# Trials of a nanobody against Enkurin

Target, the Enkurin domain of human Enkurin: KRNEEIKKAQEDYDRYIQENLKKAAMKRLSDEEREAVLQGLKKNWEEVHKEFQSLSVFIDSIPKKIRKQRLEEEMKQLEHDIGIIEKHKIIYI

Starting nanobody, numbered sequentially: QLQLVESGGGLVQAGGSMRLSCAASRNGVAIFMGWHRQAPGKQRELVAKIDLVSTDYADSVKGRFTISRDNTKNTVYLQMNSLKVEDTAVYYCAASASLGPYYYWGQGTQVTVSS

The predicted pose of the binder on its target:
Amino acid sequence: KRNEEIKKAQEDYDRYIQENLKKAAMKRLSDEEREAVLQGLKKNWEEVHKEFQSLSVFIDSIPKKIRKQRLEEEMKQLEHDIGIIEKHKIIYI
Amino acid sequence: QLQLVESGGGLVQAGGSMRLSCAASRNGVAIFMGWHRQAPGKQRELVAKIDLVSTDYADSVKGRFTISRDNTKNTVYLQMNSLKVEDTAVYYCAASASLGPYYYWGQGTQVTVSS
Repeated sequence: KRNEEIKKAQEDYDRYIQENLKKAAMKRLSDEEREAVLQGLKKNWEEVHKEFQSLSVFIDSIPKKIRKQRLEEEMKQLEHDIGIIEKHKIIYI
Repeated sequence: QLQLVESGGGLVQAGGSMRLSCAASRNGVAIFMGWHRQAPGKQRELVAKIDLVSTDYADSVKGRFTISRDNTKNTVYLQMNSLKVEDTAVYYCAASASLGPYYYWGQGTQVTVSS
């Protein structure tokens, strides 16, 4: 049923948050700490993106392919994390 | 990308103290930081970690080791007191630039505790 699907999606989100951040830590973030984390994540995205842009268009080695894949994965993780922090201003039990 | 540089290791007598430092490069912000160690013939193990709001320690070091962080210097410290021969290991600094499982690692610093 649709209500059960929505409830399960929320439960999956809650589990994800616990796996990536301690639930207590997120509940204890002040507005200043939350903003500092958000700005740090955005700075990290910019640094990874800058390095990604510096790669040769011609990828001619296995180390370069691995580096490109790692940078893409880091950007995806950072974009996801930024979205979570912007969406959830304060988390309480 | 983050680059981590450990310092402060060396030789110390049992019962003594030592402080390790780990600086993360200015090209990023470490979200989580911690220390791991690897003794000869053993698997690498977590010693202590610190995020923005909490600390966590391995049972074997609780009460003896203290992790702290200076966010203005992007640096984490490990104060090791009441050192035991069993604490002899290479100590590695670790950091994550995200909320995910990816960690950056330093090259390691040797800590040797003699009886």

All structures and binding effects here are computed predictions, not laboratory measurements.

## Trial 1: G28->L + L99->R

Predicted binding under G28->L + L99->R is greatly impaired, so the starting nanobody remains the working design. Its L99, in CDR3, rests against target D81 and I85, with a backbone hydrogen bond to D81, while G28 in CDR1 only grazes the target. The variant cannot be placed reliably, so its contacts offer no explanation.

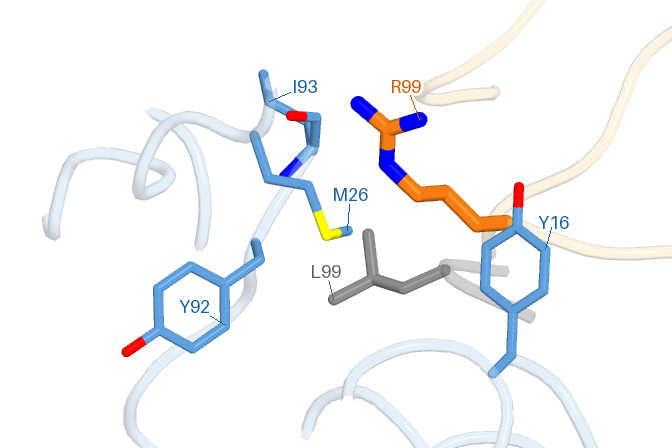
L99->R near target Y16 and I93, with the old binder overlaid on the new pose (old side chain gray, new orange, target residues blue). The close-ups each come from a single predicted structure, whose polar contacts are dashed; only those that persist from model to model count as bonds in the text.

## Trial 2: R26->D + G28->T + S54->Y + L99->W

Predicted affinity after these replacements is sharply reduced. Binder R26 and S54 have no steady contacts to lose, and the new pose is uncertain. Tryptophan may be too bulky for L99's site, but its effect is not isolated.

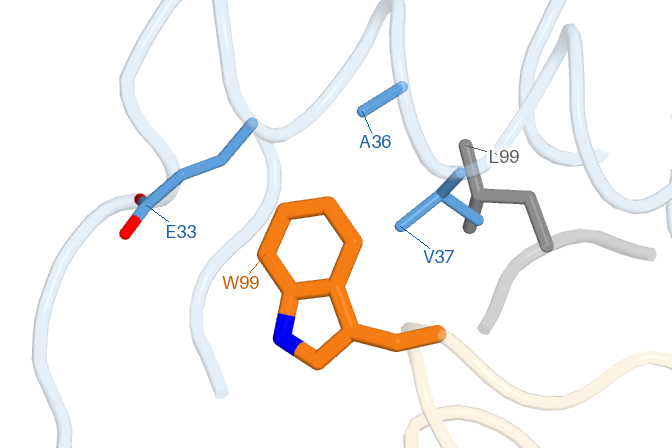
L99->W near target E33, A36 and V37, with the old binder overlaid.

## Trial 3: S54->Q + L99->N

The prediction flags this pair for an affinity loss. Again no dependable pose emerges. Asparagine is close to leucine in size but polar, which plausibly suits target I85 less well.

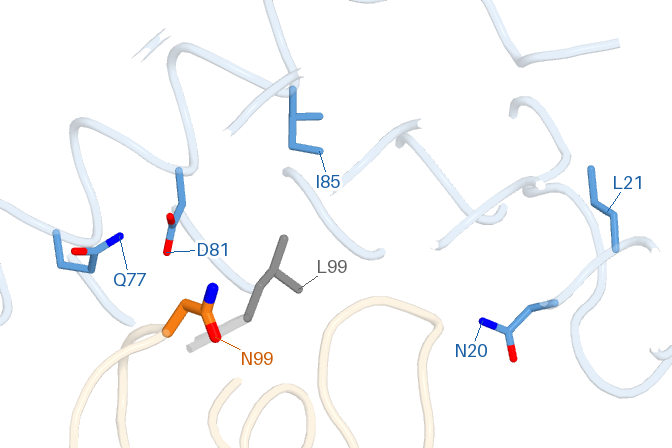
L99->N near target D81 and I85.

## Trial 4: L52->M + L99->Y

With this pair, the binder is expected to hold on more loosely than the working design does. In CDR2, M52 keeps leucine's contact with target V37 and adds A36. Binder Y99 retains target D81 and reaches L21, V37 and L41, but leaves I85 as the pose shifts. A wider reach need not mean a better fit.

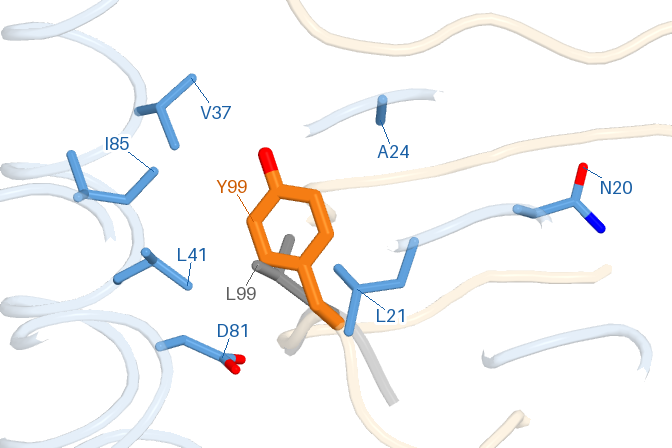
L99->Y near target L21, V37, L41 and D81.

## Trial 5: K49->Q + L99->I + G100->S + Y104->E

Carrying these replacements, the binder is impaired in modelled binding. The pose shifts, with binder I99 keeping leucine's contacts and adding target L41, and binder S100 hydrogen-bonding to target Q77. Position 49 stays unengaged. Binder E104 loses tyrosine's hydrogen bond to target E74, and its negative charge may be unwelcome near that acid.

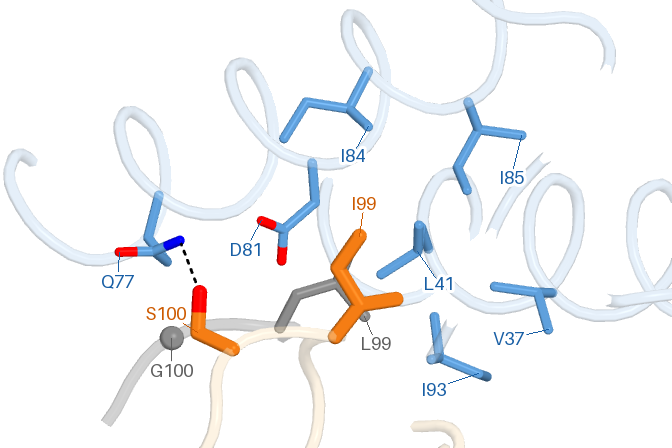
L99->I + G100->S near target L41, Q77 and D81.

## Trial 6: L99->H + G100->L

Computed binding under this pair is severely impaired. Binder G100 only brushes target Q77 and D81, and neither new residue can be located with confidence. A more polar position 99 or a less flexible loop could be responsible.

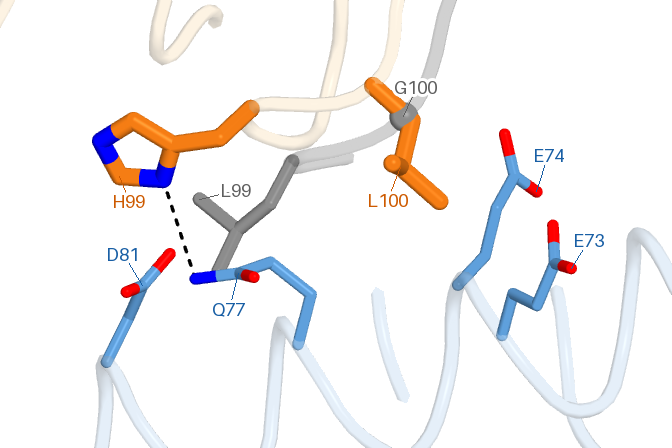
L99->H + G100->L near target Q77 and D81, with the old binder overlaid.

## Trial 7: A97->F + P101->G

Predicted affinity after these CDR3 replacements is greatly improved, and both enter the working design. Binder F97 keeps alanine's packing and backbone hydrogen bond with target N44, while G101 gives up proline's faint touch on target Q77. The pose shifts, bringing binder N27 against target E47 and binder V53 against target K27. Glycine's flexibility may help the loop resettle around the larger ring, but neither replacement can be credited alone.

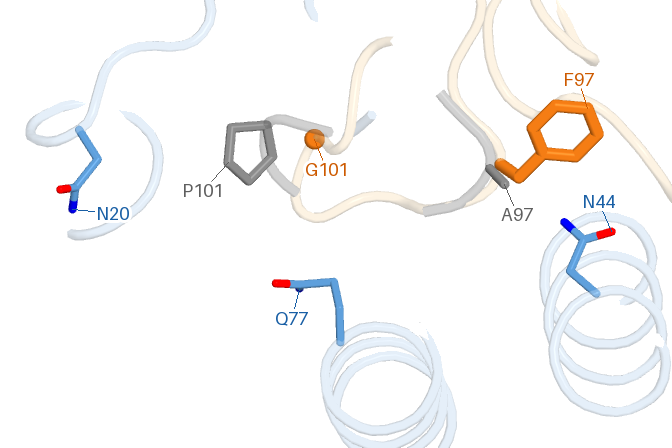
A97->F + P101->G near target N44 and Q77.

## Trial 8: G28->V + M33->A + G100->F + Y102->R

This set is flagged for a predicted affinity gain and is carried forward whole. Where the glycines made only glancing contact, binder V28 now lies against target N44 and E47, and binder F100 meets target I84 and forms a backbone hydrogen bond to D81. Binder positions 33 and 102 have no steady contact before or after. Filling unused space along the target's helices is a likely explanation.

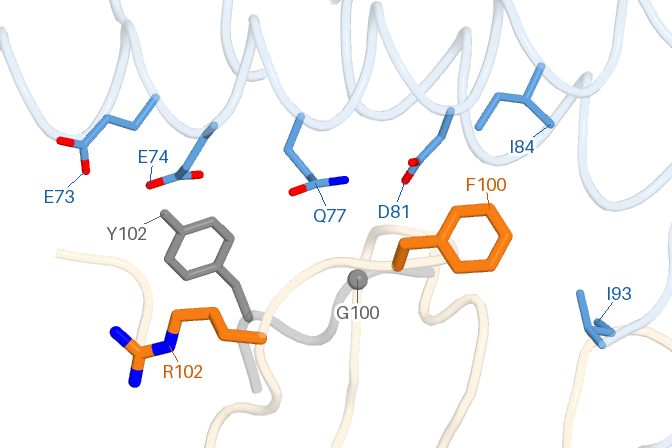
G100->F + Y102->R near target E73, D81 and I84.

## Trial 9: R26->W + I31->V

After these CDR1 replacements, the binder is predicted to grip more loosely than the working design. Binder R26 by now forms salt bridges with target E51 and E74; tryptophan covers V48, E51 and L71 but cannot pair charges. Shortening binder I31 loses target G40 and most of the contact with L41. Either loss could matter.

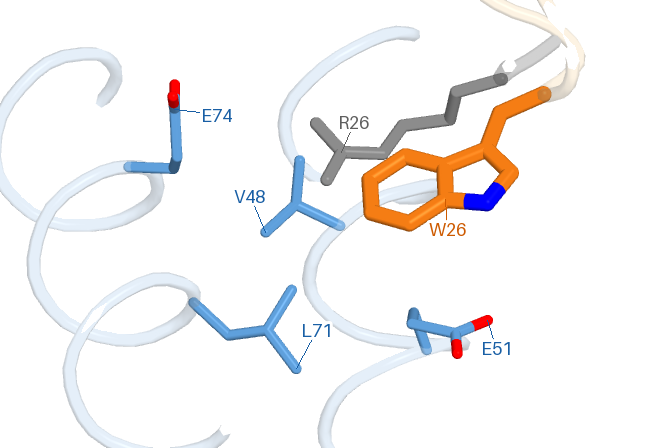
R26->W near target V48, E51, L71 and E74.

## Trial 10: T55->A + S98->T + F100->G + Y103->P

Carrying this set, the binder has weaker predicted binding. Its T98 sits more firmly on target Q77 and L78 than serine does, but G100 gives up target I84 and the backbone hydrogen bond to D81. Binder positions 55 and 103 remain unengaged. Losing the ring probably outweighs the added packing.

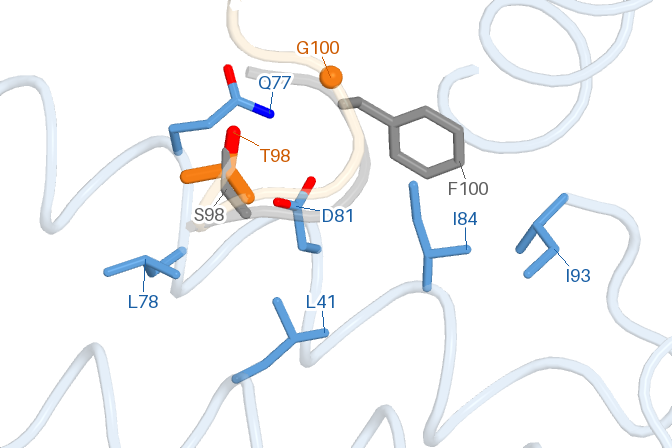
S98->T + F100->G near target Q77, L78, D81 and I84.

## Trial 11: F32->Y + S98->T + F100->G + Y103->P

Modelled binding under this combination is greatly impaired. Binder Y32 keeps target I93 and adds L21 and A25, while T98 again meets target Q77 and L78. Binder G100 leaves target D81 and I84 for Q18, which binder P103 also reaches. These new contacts appear to be poor substitutes, though they do not establish why the drop exceeds that of trial 10.

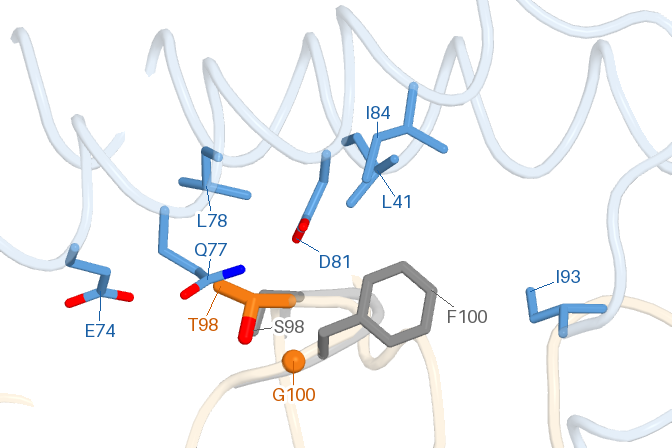
F100->G + S98->T near target Q77, L78, D81 and I84.

## Trial 12: A30->L + F32->S

Predicted affinity after this CDR1 pair is slightly improved, and both join the working design. Neither new residue touches the target steadily, and binder F32's contact with target I93 disappears. Any benefit seems indirect: binder Q1 gains a backbone hydrogen bond to target E74, and binder V29 and F97 regain packing on target G40 and N44, respectively.

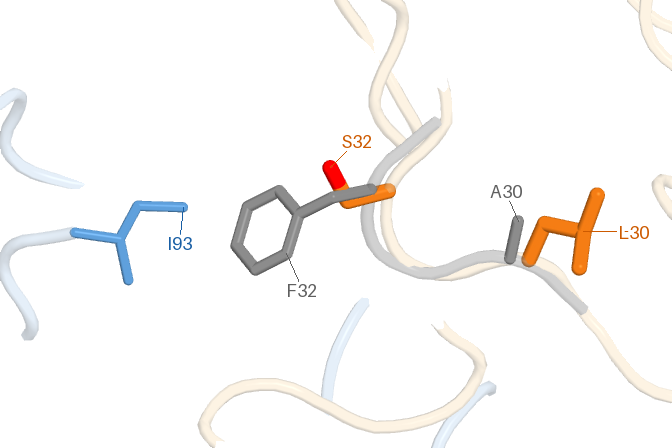
F32->S + A30->L, shown with target I93.

## Trial 13: V29->T + L99->V

The prediction flags this pair as roughly neutral for affinity, and it is not adopted. Binder T29 loses target K43 but keeps G40, while binder V99 loses target V37, I85 and I93 but keeps L41 and D81. The backbone hydrogen bonds to target N44 and D81 survive, which may suffice alongside the remaining packing.

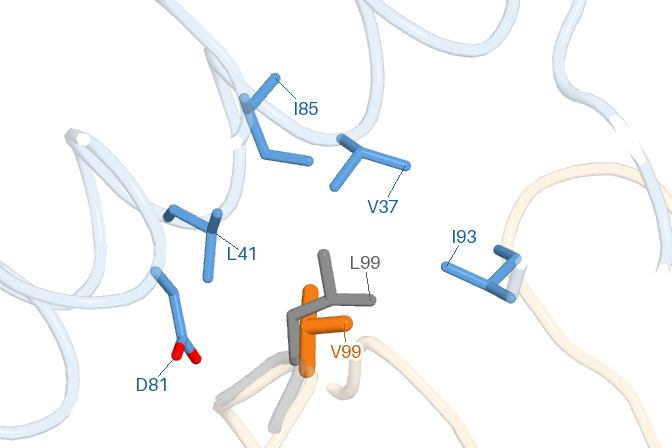
L99->V near target L41, D81 and I85.

## Trial 14: T55->P + F97->I + S98->T + F100->S

With these replacements, the binder's expected hold is looser than the working design's. Its F97 now packs against target N44, E74 and L78, and its F100 against target Y13, Y16, D81, I84 and I93. Isoleucine keeps only the backbone bond to N44, and serine offers hydrogen bonds to Q77 and D81. Binder T98 adds packing and P55 makes no steady contact, so the lost aromatic surfaces are the likeliest cause.

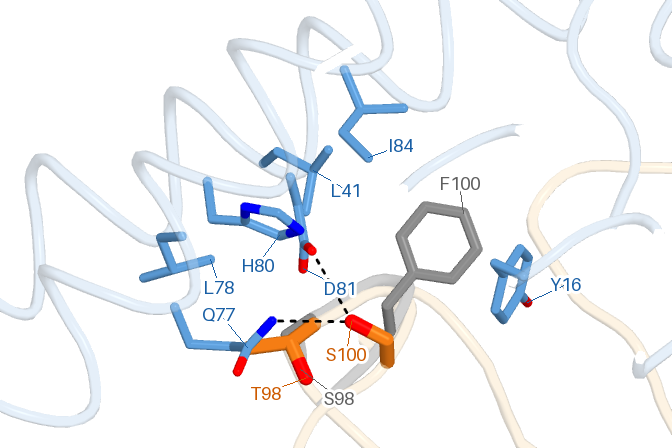
F100->S + S98->T near target Q77, L78 and D81.

## Trial 15: V28->T + L99->S

Carrying this pair, the binder is impaired in computed binding. Its T28 preserves valine's contacts, but S99 retains only target D81, losing V37, L41, I85 and I93. Read alongside trial 13, this suggests that position 99 can shrink somewhat but needs nonpolar surface.

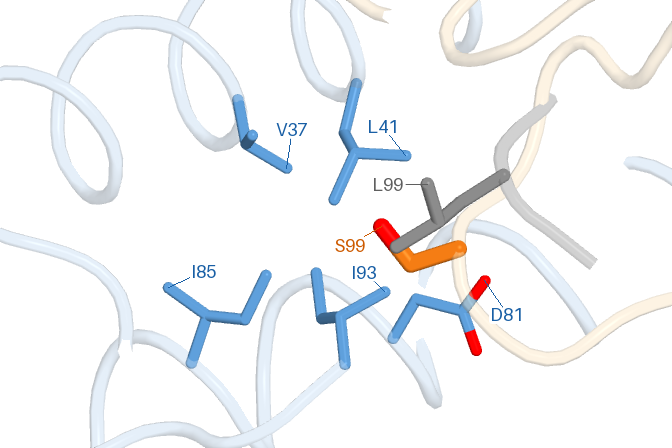
L99->S near target V37, L41, D81 and I85.

## Trial 16: N27->K + Y104->K

Predicted binding with these lysines is impaired. Binder K27 keeps asparagine's contact with target E47 and adds a backbone hydrogen bond to K43, while binder K104 loses tyrosine's light touch on target E74. The cost may arise elsewhere, as binder L99 comes away from target V37 and L41, and binder Q1 loses its bond to target E74.

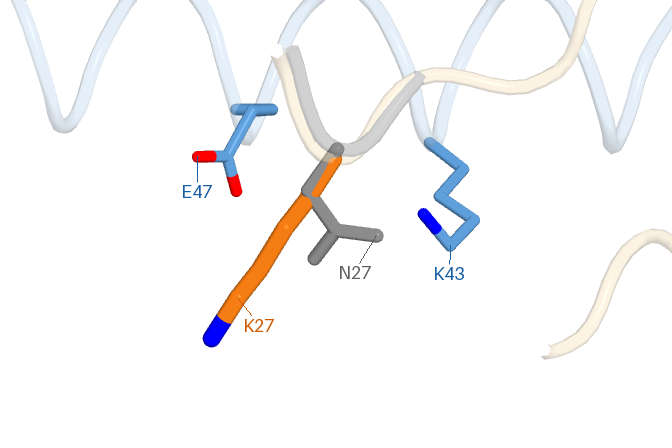
N27->K near target K43 and E47.

## Trial 17: I31->S + V53->Y

Modelled affinity after this pair is sharply reduced. Binder Y53 extends valine's contact with target E33 to K27, L29 and I93, but binder S31 abandons target G40 and L41, and the pose shifts. As in trial 9, losing I31's packing may be costly, although it is never replaced alone.

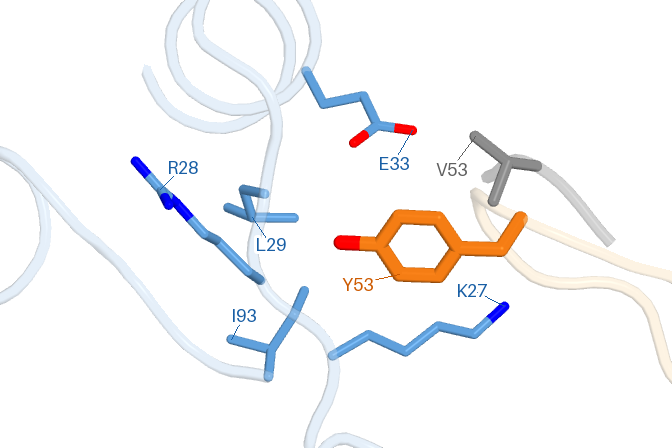
V53->Y near target K27, L29, E33 and I93, with the old binder overlaid.

## The final design

The best design combines the replacements of trials 7, 8 and 12, and is predicted to bind far better than the starting nanobody.

Final sequence: QLQLVESGGGLVQAGGSMRLSCAASRNVVLISAGWHRQAPGKQRELVAKIDLVSTDYADSVKGRFTISRDNTKNTVYLQMNSLKVEDTAVYYCAASFSLFGRYYWGQGTQVTVSS

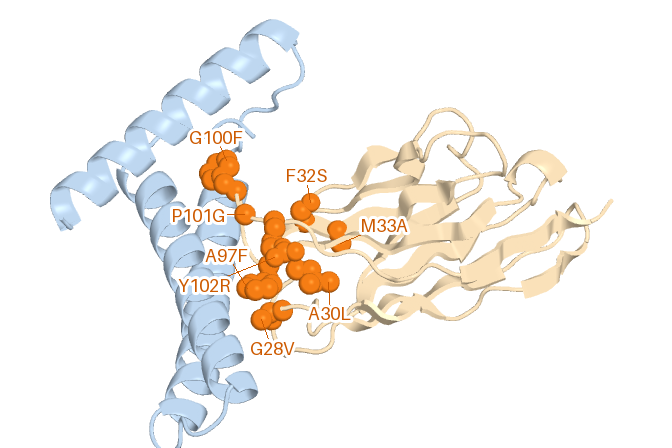
The final complex, with the target pale blue, the binder pale orange and side chains that differ from the start as orange spheres.

## What this target wants from a binder

The predictions favor a hydrophobic CDR3 face against the target's helices: phenylalanine at binder 97 beside target N44, E74 and L78, a medium aliphatic residue at 99 beside target L41, and phenylalanine at 100 against target Y13, Y16, I84 and I93. Backbone hydrogen bonds tie binder positions 29 and 97 to target N44, and 99 and 100 to target D81. Glycine at binder 101 may help this loop fit.

In CDR1, they favor arginine at 26 for target E51 and E74, a compact side chain such as valine at 28 for target N44 and E47, and isoleucine at 31 for target G40 and L41.

They disfavor polar, charged or aromatic residues at binder 99, removing the rings at 97 and 100, shortening I31 and giving up R26's charge, even when new contacts appear elsewhere. Because every trial combines replacements, each of these preferences remains an inference.